# Side-chain swaps in a nanobody against a Campylobacter nuclease

Our target was an HP0268 family nuclease from Campylobacter.

Target sequence: MKFKLAKQTLNSKPKEVTIEEVIKILEEKKVIFLDHSNSSEDITKLVEKLNNFKVYVNTVKYGLVEDEFIYEVHIL

Starting nanobody, numbered sequentially: QVQLVESGGGLVQAGGSLRLSCAASGSDFSKLTMGWYRQAPGKQRDFLAVITSYDFTIYADSVKGRFTISRDNAKNTAYLQMNSLKVEDTAVYYCAAHDSASPDVFYWGQGTQVTVSS

Every structure and outcome here was predicted by computation, and none was measured in an assay.

## 1. Phe56 to Tyr, Thr57 to Pro

We began in the nanobody's CDR2, swapping Phe56 to Tyr and Thr57 to Pro. Predicted affinity was much lower, and the variant could not be placed reliably. Phe56 had nestled against the target's Ala6, Gln8, Phe33 and Ile70, while Thr57 only grazed Gln8. A hydroxyl may have been unwelcome in that largely nonpolar patch, or proline may have distorted the backbone.

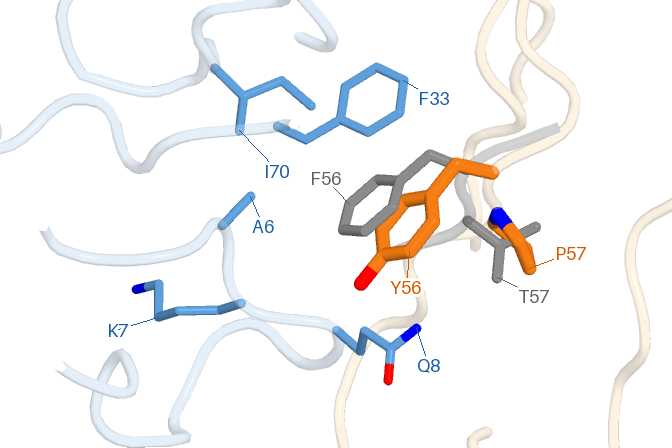
Phe56 to Tyr and Thr57 to Pro, overlaid on the parent's pose near Ala6, Gln8, Phe33 and Ile70, with old side chains gray, new ones orange and target residues blue. In every panel, a dashed line is a polar contact in that particular model; the text counts only contacts that most of the models share.

## 2. Phe56 to Leu, Phe106 to Gln

Swapping Phe56 to Leu, along with Phe106 to Gln in CDR3, was predicted to diminish binding. The binding geometry was again uncertain. Phe106 had lain along the target's loop from Lys61 through Leu64, so two rings left the interface at once, and either loss could have mattered.

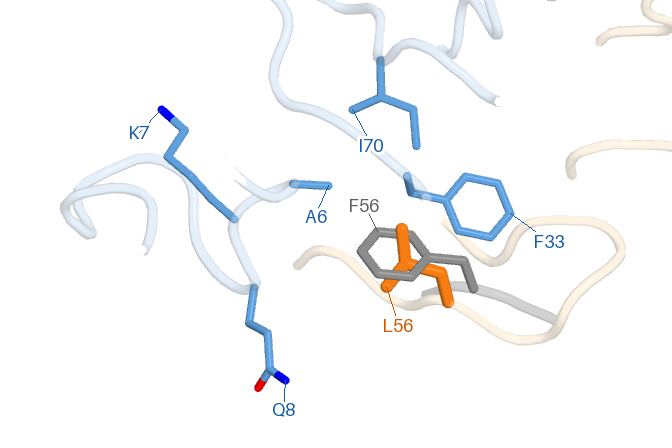
Phe56 to Leu, beside the target's Ala6, Gln8, Phe33 and Ile70.

## 3. Thr52 to Phe, Val105 to Ile

With Thr52 to Phe in CDR2 and Val105 to Ile in CDR3, the nanobody was predicted to bind more tightly. Thr52 had touched the target's Phe33, whereas the larger ring reached Val60, Tyr62 and Ile70. Nearby, the binder's Ser53 gained a hydrogen bond to Glu72 and its Ile58 met Thr9, although its Thr33 lost Val60.

Neither residue at 105 made lasting contact, so I suspect the ring helped by covering hydrophobic surface. Both swaps went forward in the new parent.

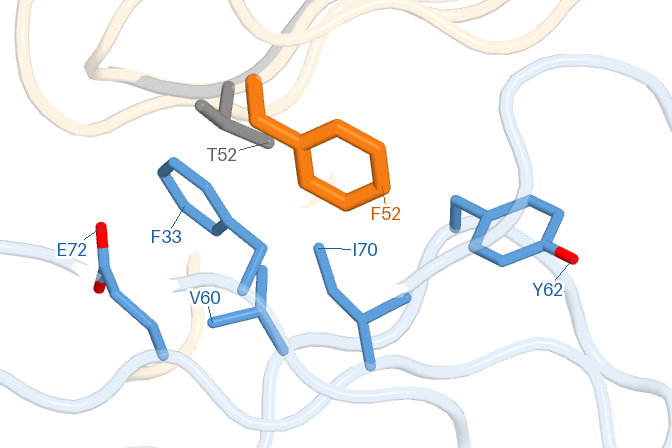
Thr52 to Phe, among the target's Phe33, Val60, Tyr62 and Ile70.

## 4. Tyr54 to Lys, Tyr59 to Arg

Two CDR2 swaps, Tyr54 to Lys and Tyr59 to Arg, left predicted affinity about level. Lys54 still leaned on the target's Val31 and Phe33 but lacked tyrosine's hydrogen bond to His74. Arg59 preserved the backbone hydrogen bonds to the target's Gln8 and Leu10, which need no particular side chain. We kept the parent.

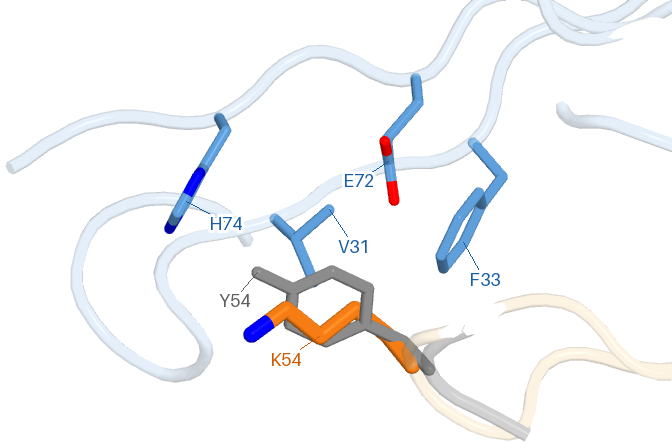
Tyr54 to Lys, near the target's Val31, Phe33 and His74.

## 5. Val50 to Phe, Phe106 to Asn

Next came Val50 to Phe in CDR2 and Phe106 to Asn. This variant was predicted to bind far more weakly, with no dependable pose. Val50 had sat against the target's Tyr62, where a ring may have been too bulky. Small, polar asparagine may also have covered the target's Leu64 poorly.

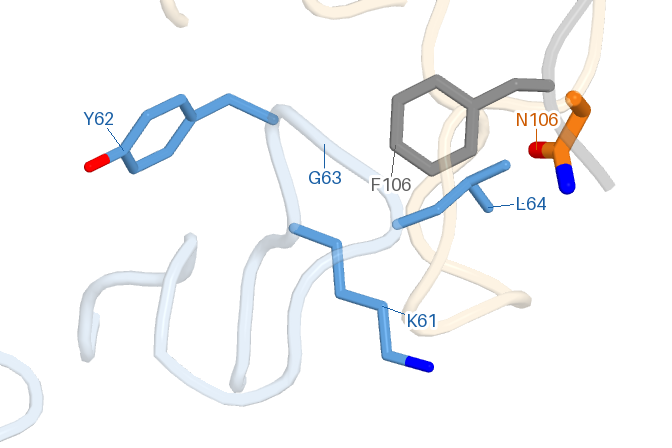
Phe106 to Asn, overlaid on the parent's pose beside the target's Lys61, Tyr62, Gly63 and Leu64.

## 6. His98 to Val, Phe106 to Leu

In CDR3, His98 to Val with Phe106 to Leu was predicted to boost binding. His98 had touched the target's Lys61 and hydrogen-bonded to its backbone. Valine gave up that bond but contacted both Lys61 and Tyr62. Leu106 covered less of the target's loop than phenylalanine, retaining Gly63 and Leu64, and the binder's Ile58 picked up Leu10.

Perhaps two aliphatic side chains fitted together better here, though neither was tested alone. This variant became the parent.

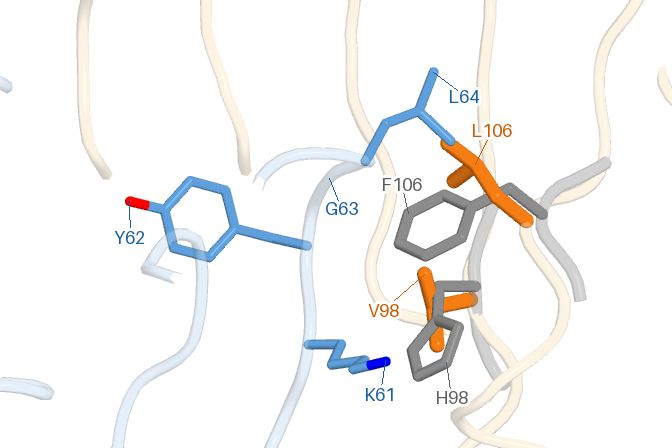
His98 to Val and Phe106 to Leu, along the target's Lys61, Tyr62, Gly63 and Leu64.

## 7. Phe56 to Asn, Tyr59 to Arg

When we combined Phe56 to Asn with Tyr59 to Arg, predicted affinity was lower. Asn56 held on to the target's Phe33 but lost Ala6, Gln8 and Ile70. Arg59 kept its backbone bonds and had already appeared in a neutral variant, making the missing ring the likelier cause.

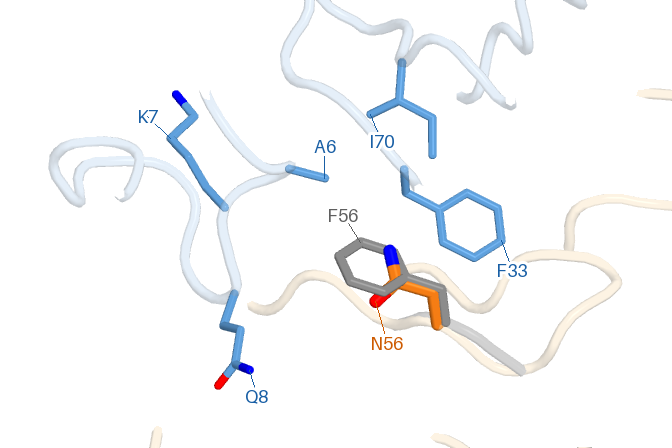
Phe56 to Asn, near the target's Ala6, Gln8, Phe33 and Ile70.

## 8. Val50 to Thr

On its own, Val50 to Thr gave higher predicted affinity. Both residues rested against the target's Tyr62, so the contacts did not explain the gain. Threonine has nearly valine's shape, with a hydroxyl in place of a methyl, and the site may have preferred that polarity. Thr50 joined the parent.

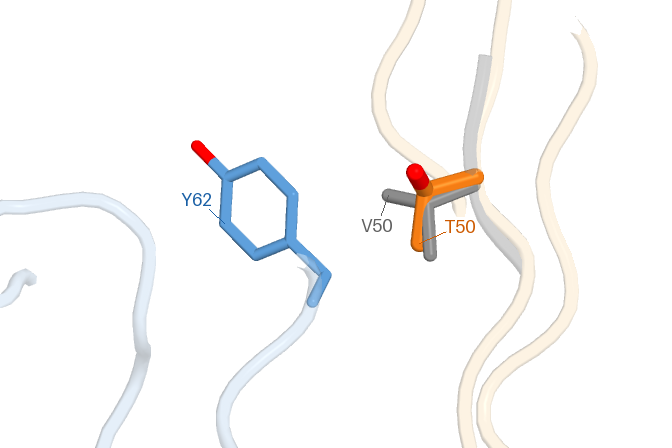
Val50 to Thr, next to the target's Tyr62.

## 9. Tyr54 to Glu, Phe56 to Leu

The variant carrying Tyr54 to Glu and Phe56 to Leu was predicted to bind much more weakly. Its placement was unreliable. Tyr54 had covered the target's Val31 and Phe33, and an acid there might have been repelled by the target's nearby Glu72. But leucine also removed the ring at 56, so the causes remained entangled.

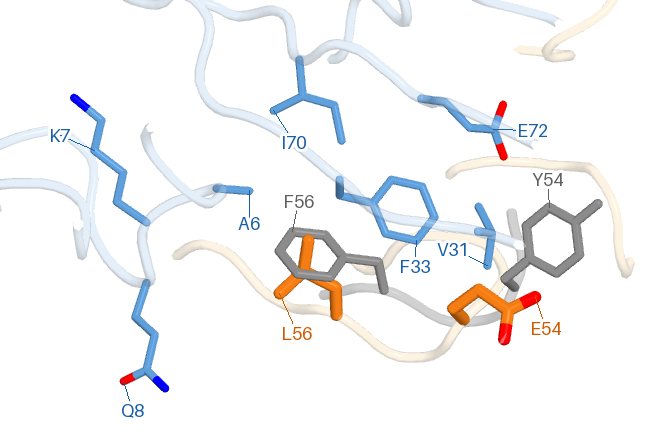
Tyr54 to Glu and Phe56 to Leu, near the target's Val31, Phe33, Ile70 and Glu72.

## 10. Tyr54 to Asp, Phe56 to Tyr

Pairing Tyr54 to Asp with Phe56 to Tyr was predicted to diminish binding sharply. No trustworthy complex emerged. Aspartate offered little nonpolar surface for the target's Val31 and Phe33, and tyrosine added a hydroxyl to the ring that had met Ala6 and Ile70. Either could have been responsible.

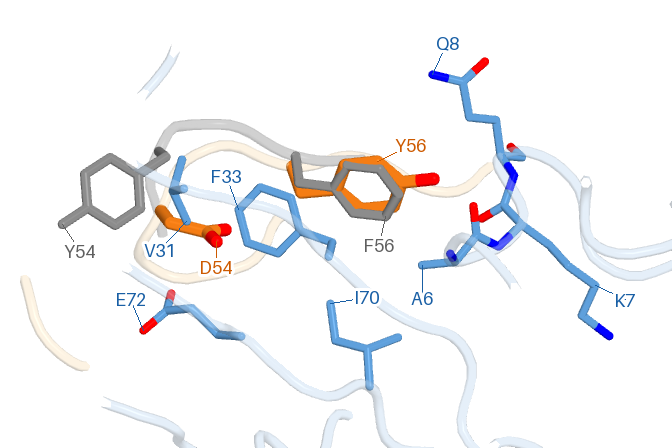
Tyr54 to Asp and Phe56 to Tyr, overlaid on the parent's pose near the target's Val31, Phe33, Ile70 and Glu72.

## 11. Phe52 to Ile, Asp104 to Val

After we swapped Phe52 to Ile and CDR3's Asp104 to Val, predicted affinity was far lower. Ile52 retained the target's Val60 and Ile70 but traded Tyr62 for Phe33. Val104 still touched the target's Lys61 but could not form aspartate's salt bridge. The binder's Pro103 also lost its backbone hydrogen bond to Lys61, and its Ile58 left Thr9. Hydrophobic contact apparently could not replace the ring, the charge pair, or both.

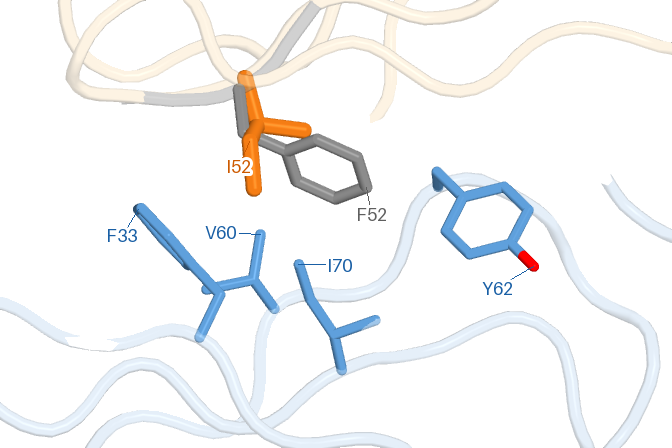
Phe52 to Ile, among the target's Phe33, Val60, Tyr62 and Ile70.

## 12. Thr57 to Leu, Pro103 to Val

Thr57 to Leu, together with Pro103 to Val in CDR3, made for much weaker predicted binding. Leu57, like threonine, only brushed the target's Lys7 and Gln8. Val103 lost proline's backbone bond to Lys61. The binder's Tyr37 gained a hydrogen bond to the backbone of Tyr62, but its Thr33, Phe56 and Ile58 lost Tyr62, Ile70 and Thr9, respectively. Proline's rigidity may have held CDR3 in a shape that supported the wider interface.

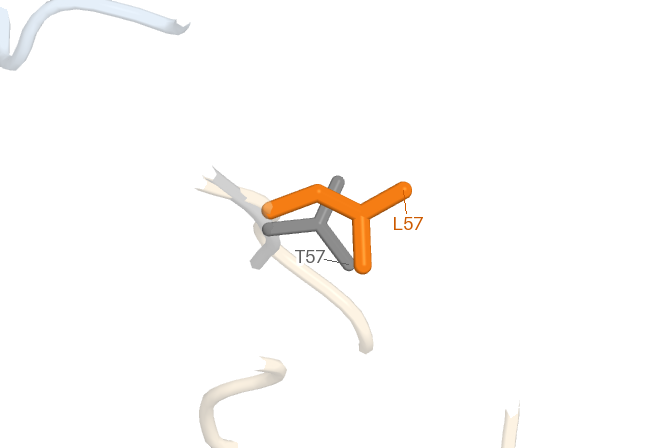
Thr57 to Leu, with no target residue close enough to be drawn.

## 13. Tyr54 to Ile, Leu106 to Tyr

With Tyr54 to Ile and Leu106 to Tyr, predicted affinity was much lower. The model found no convincing pose. Branched isoleucine may have fitted poorly against the target's Val31 and Phe33. Alternatively, tyrosine may have crowded the spot where Leu106 met the target's Leu64, though phenylalanine had once fitted there.

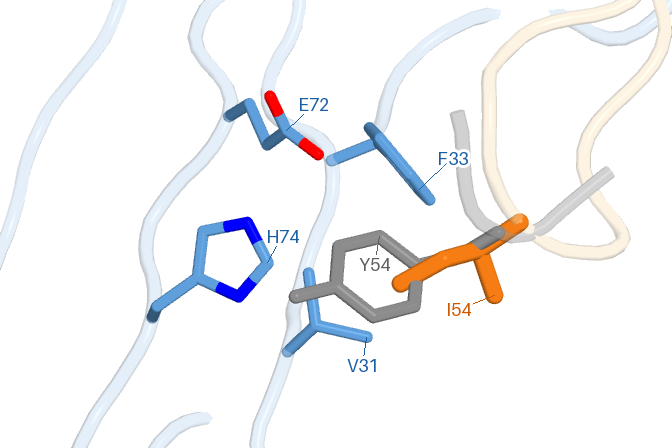
Tyr54 to Ile, near the target's Val31 and Phe33.

## 14. Tyr54 to Leu

Swapping only Tyr54 to Leu left predicted binding essentially unchanged. Leucine kept the target's Phe33 but lost Val31, and the binder's Ser53 no longer hydrogen-bonded to Glu72. Evidently neither that bond nor a ring at 54 was indispensable. The parent kept its tyrosine.

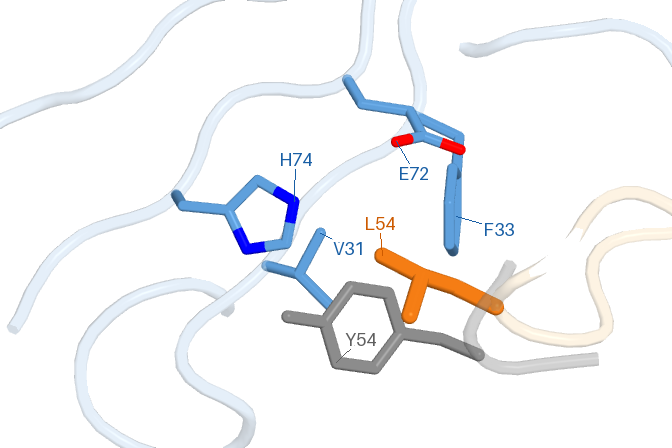
Tyr54 to Leu, near the target's Val31, Phe33 and Glu72.

## 15. Phe52 to Thr, Phe56 to Gly

We then tried Phe52 to Thr with Phe56 to Gly. The variant was predicted to bind far more weakly and had no well-defined position. Those rings had together covered the target's surface from Ala6 and Phe33 across Ile70 to Val60 and Tyr62. Removing both probably stripped away much of the hydrophobic core of the interface.

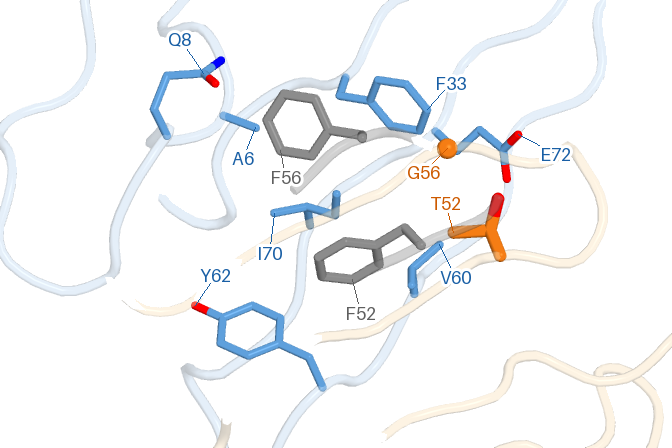
Phe52 to Thr and Phe56 to Gly, near the target's Phe33, Val60, Tyr62 and Ile70.

## 16. Thr50 to Val, Phe52 to Lys

Thr50 to Val and Phe52 to Lys were together predicted to diminish binding greatly. The pose became uncertain. Valine reversed an earlier gain beside the target's Tyr62, but it had served in well-defined complexes. The larger problem was probably lysine, which replaced the ring against Val60, Tyr62 and Ile70 with a charged group.

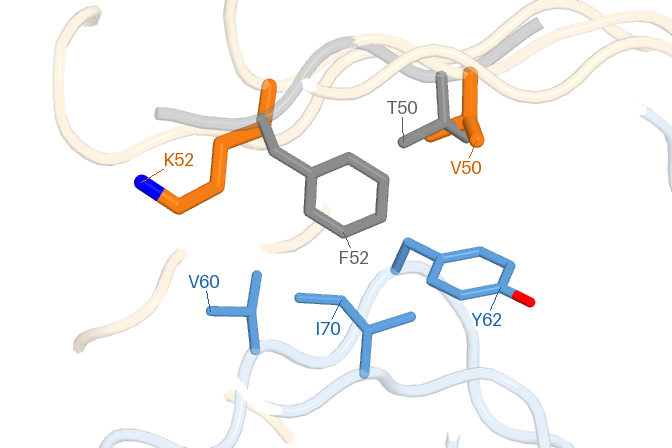
Thr50 to Val and Phe52 to Lys, beside the target's Val60, Tyr62 and Ile70.

## What the predictions favored

The best design was variant 8, which carried Val50 to Thr, Thr52 to Phe, His98 to Val, Val105 to Ile and Phe106 to Leu. Its predicted affinity was much higher than the starting nanobody's, and its interface was modelled with confidence.

Final sequence: QVQLVESGGGLVQAGGSLRLSCAASGSDFSKLTMGWYRQAPGKQRDFLATIFSYDFTIYADSVKGRFTISRDNAKNTAYLQMNSLKVEDTAVYYCAAVDSASPDILYWGQGTQVTVSS

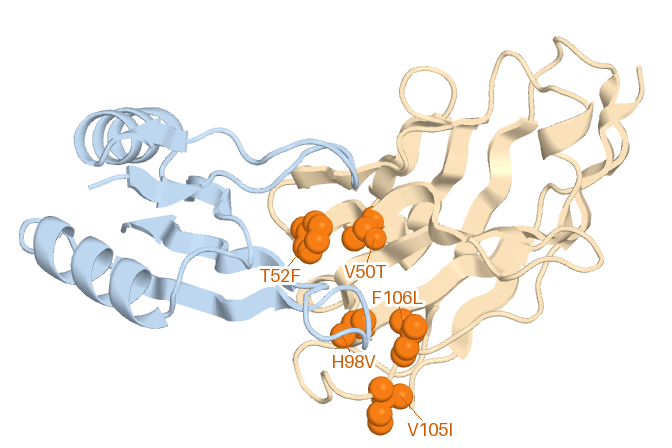
The final complex, with the target pale blue, the nanobody pale orange and the side chains that differ from the start as orange spheres.

So what did this target want? The predictions favored phenylalanines at binder positions 52 and 56, flanking the target's Ile70. Every variant that replaced either ring fared worse, although each carried a second swap. Around the target's Tyr62, the favored binder residues were a small threonine at 50 and valine at 98, the latter paired with leucine at 106 against Leu64. The binder's Pro103 and Asp104 held the target's Lys61 through a backbone bond and a salt bridge.

The binder's Phe47 and Ile58, never varied, bridged the target's Leu10 and Tyr62. Position 59 bound through its backbone and appeared to tolerate arginine, while 54 accepted leucine and apparently lysine.

With the caution that paired swaps share the blame, the predictions argued against acids at 54, charge at 52, a ring at 50, polar residues at 106, and giving up Pro103 or Asp104.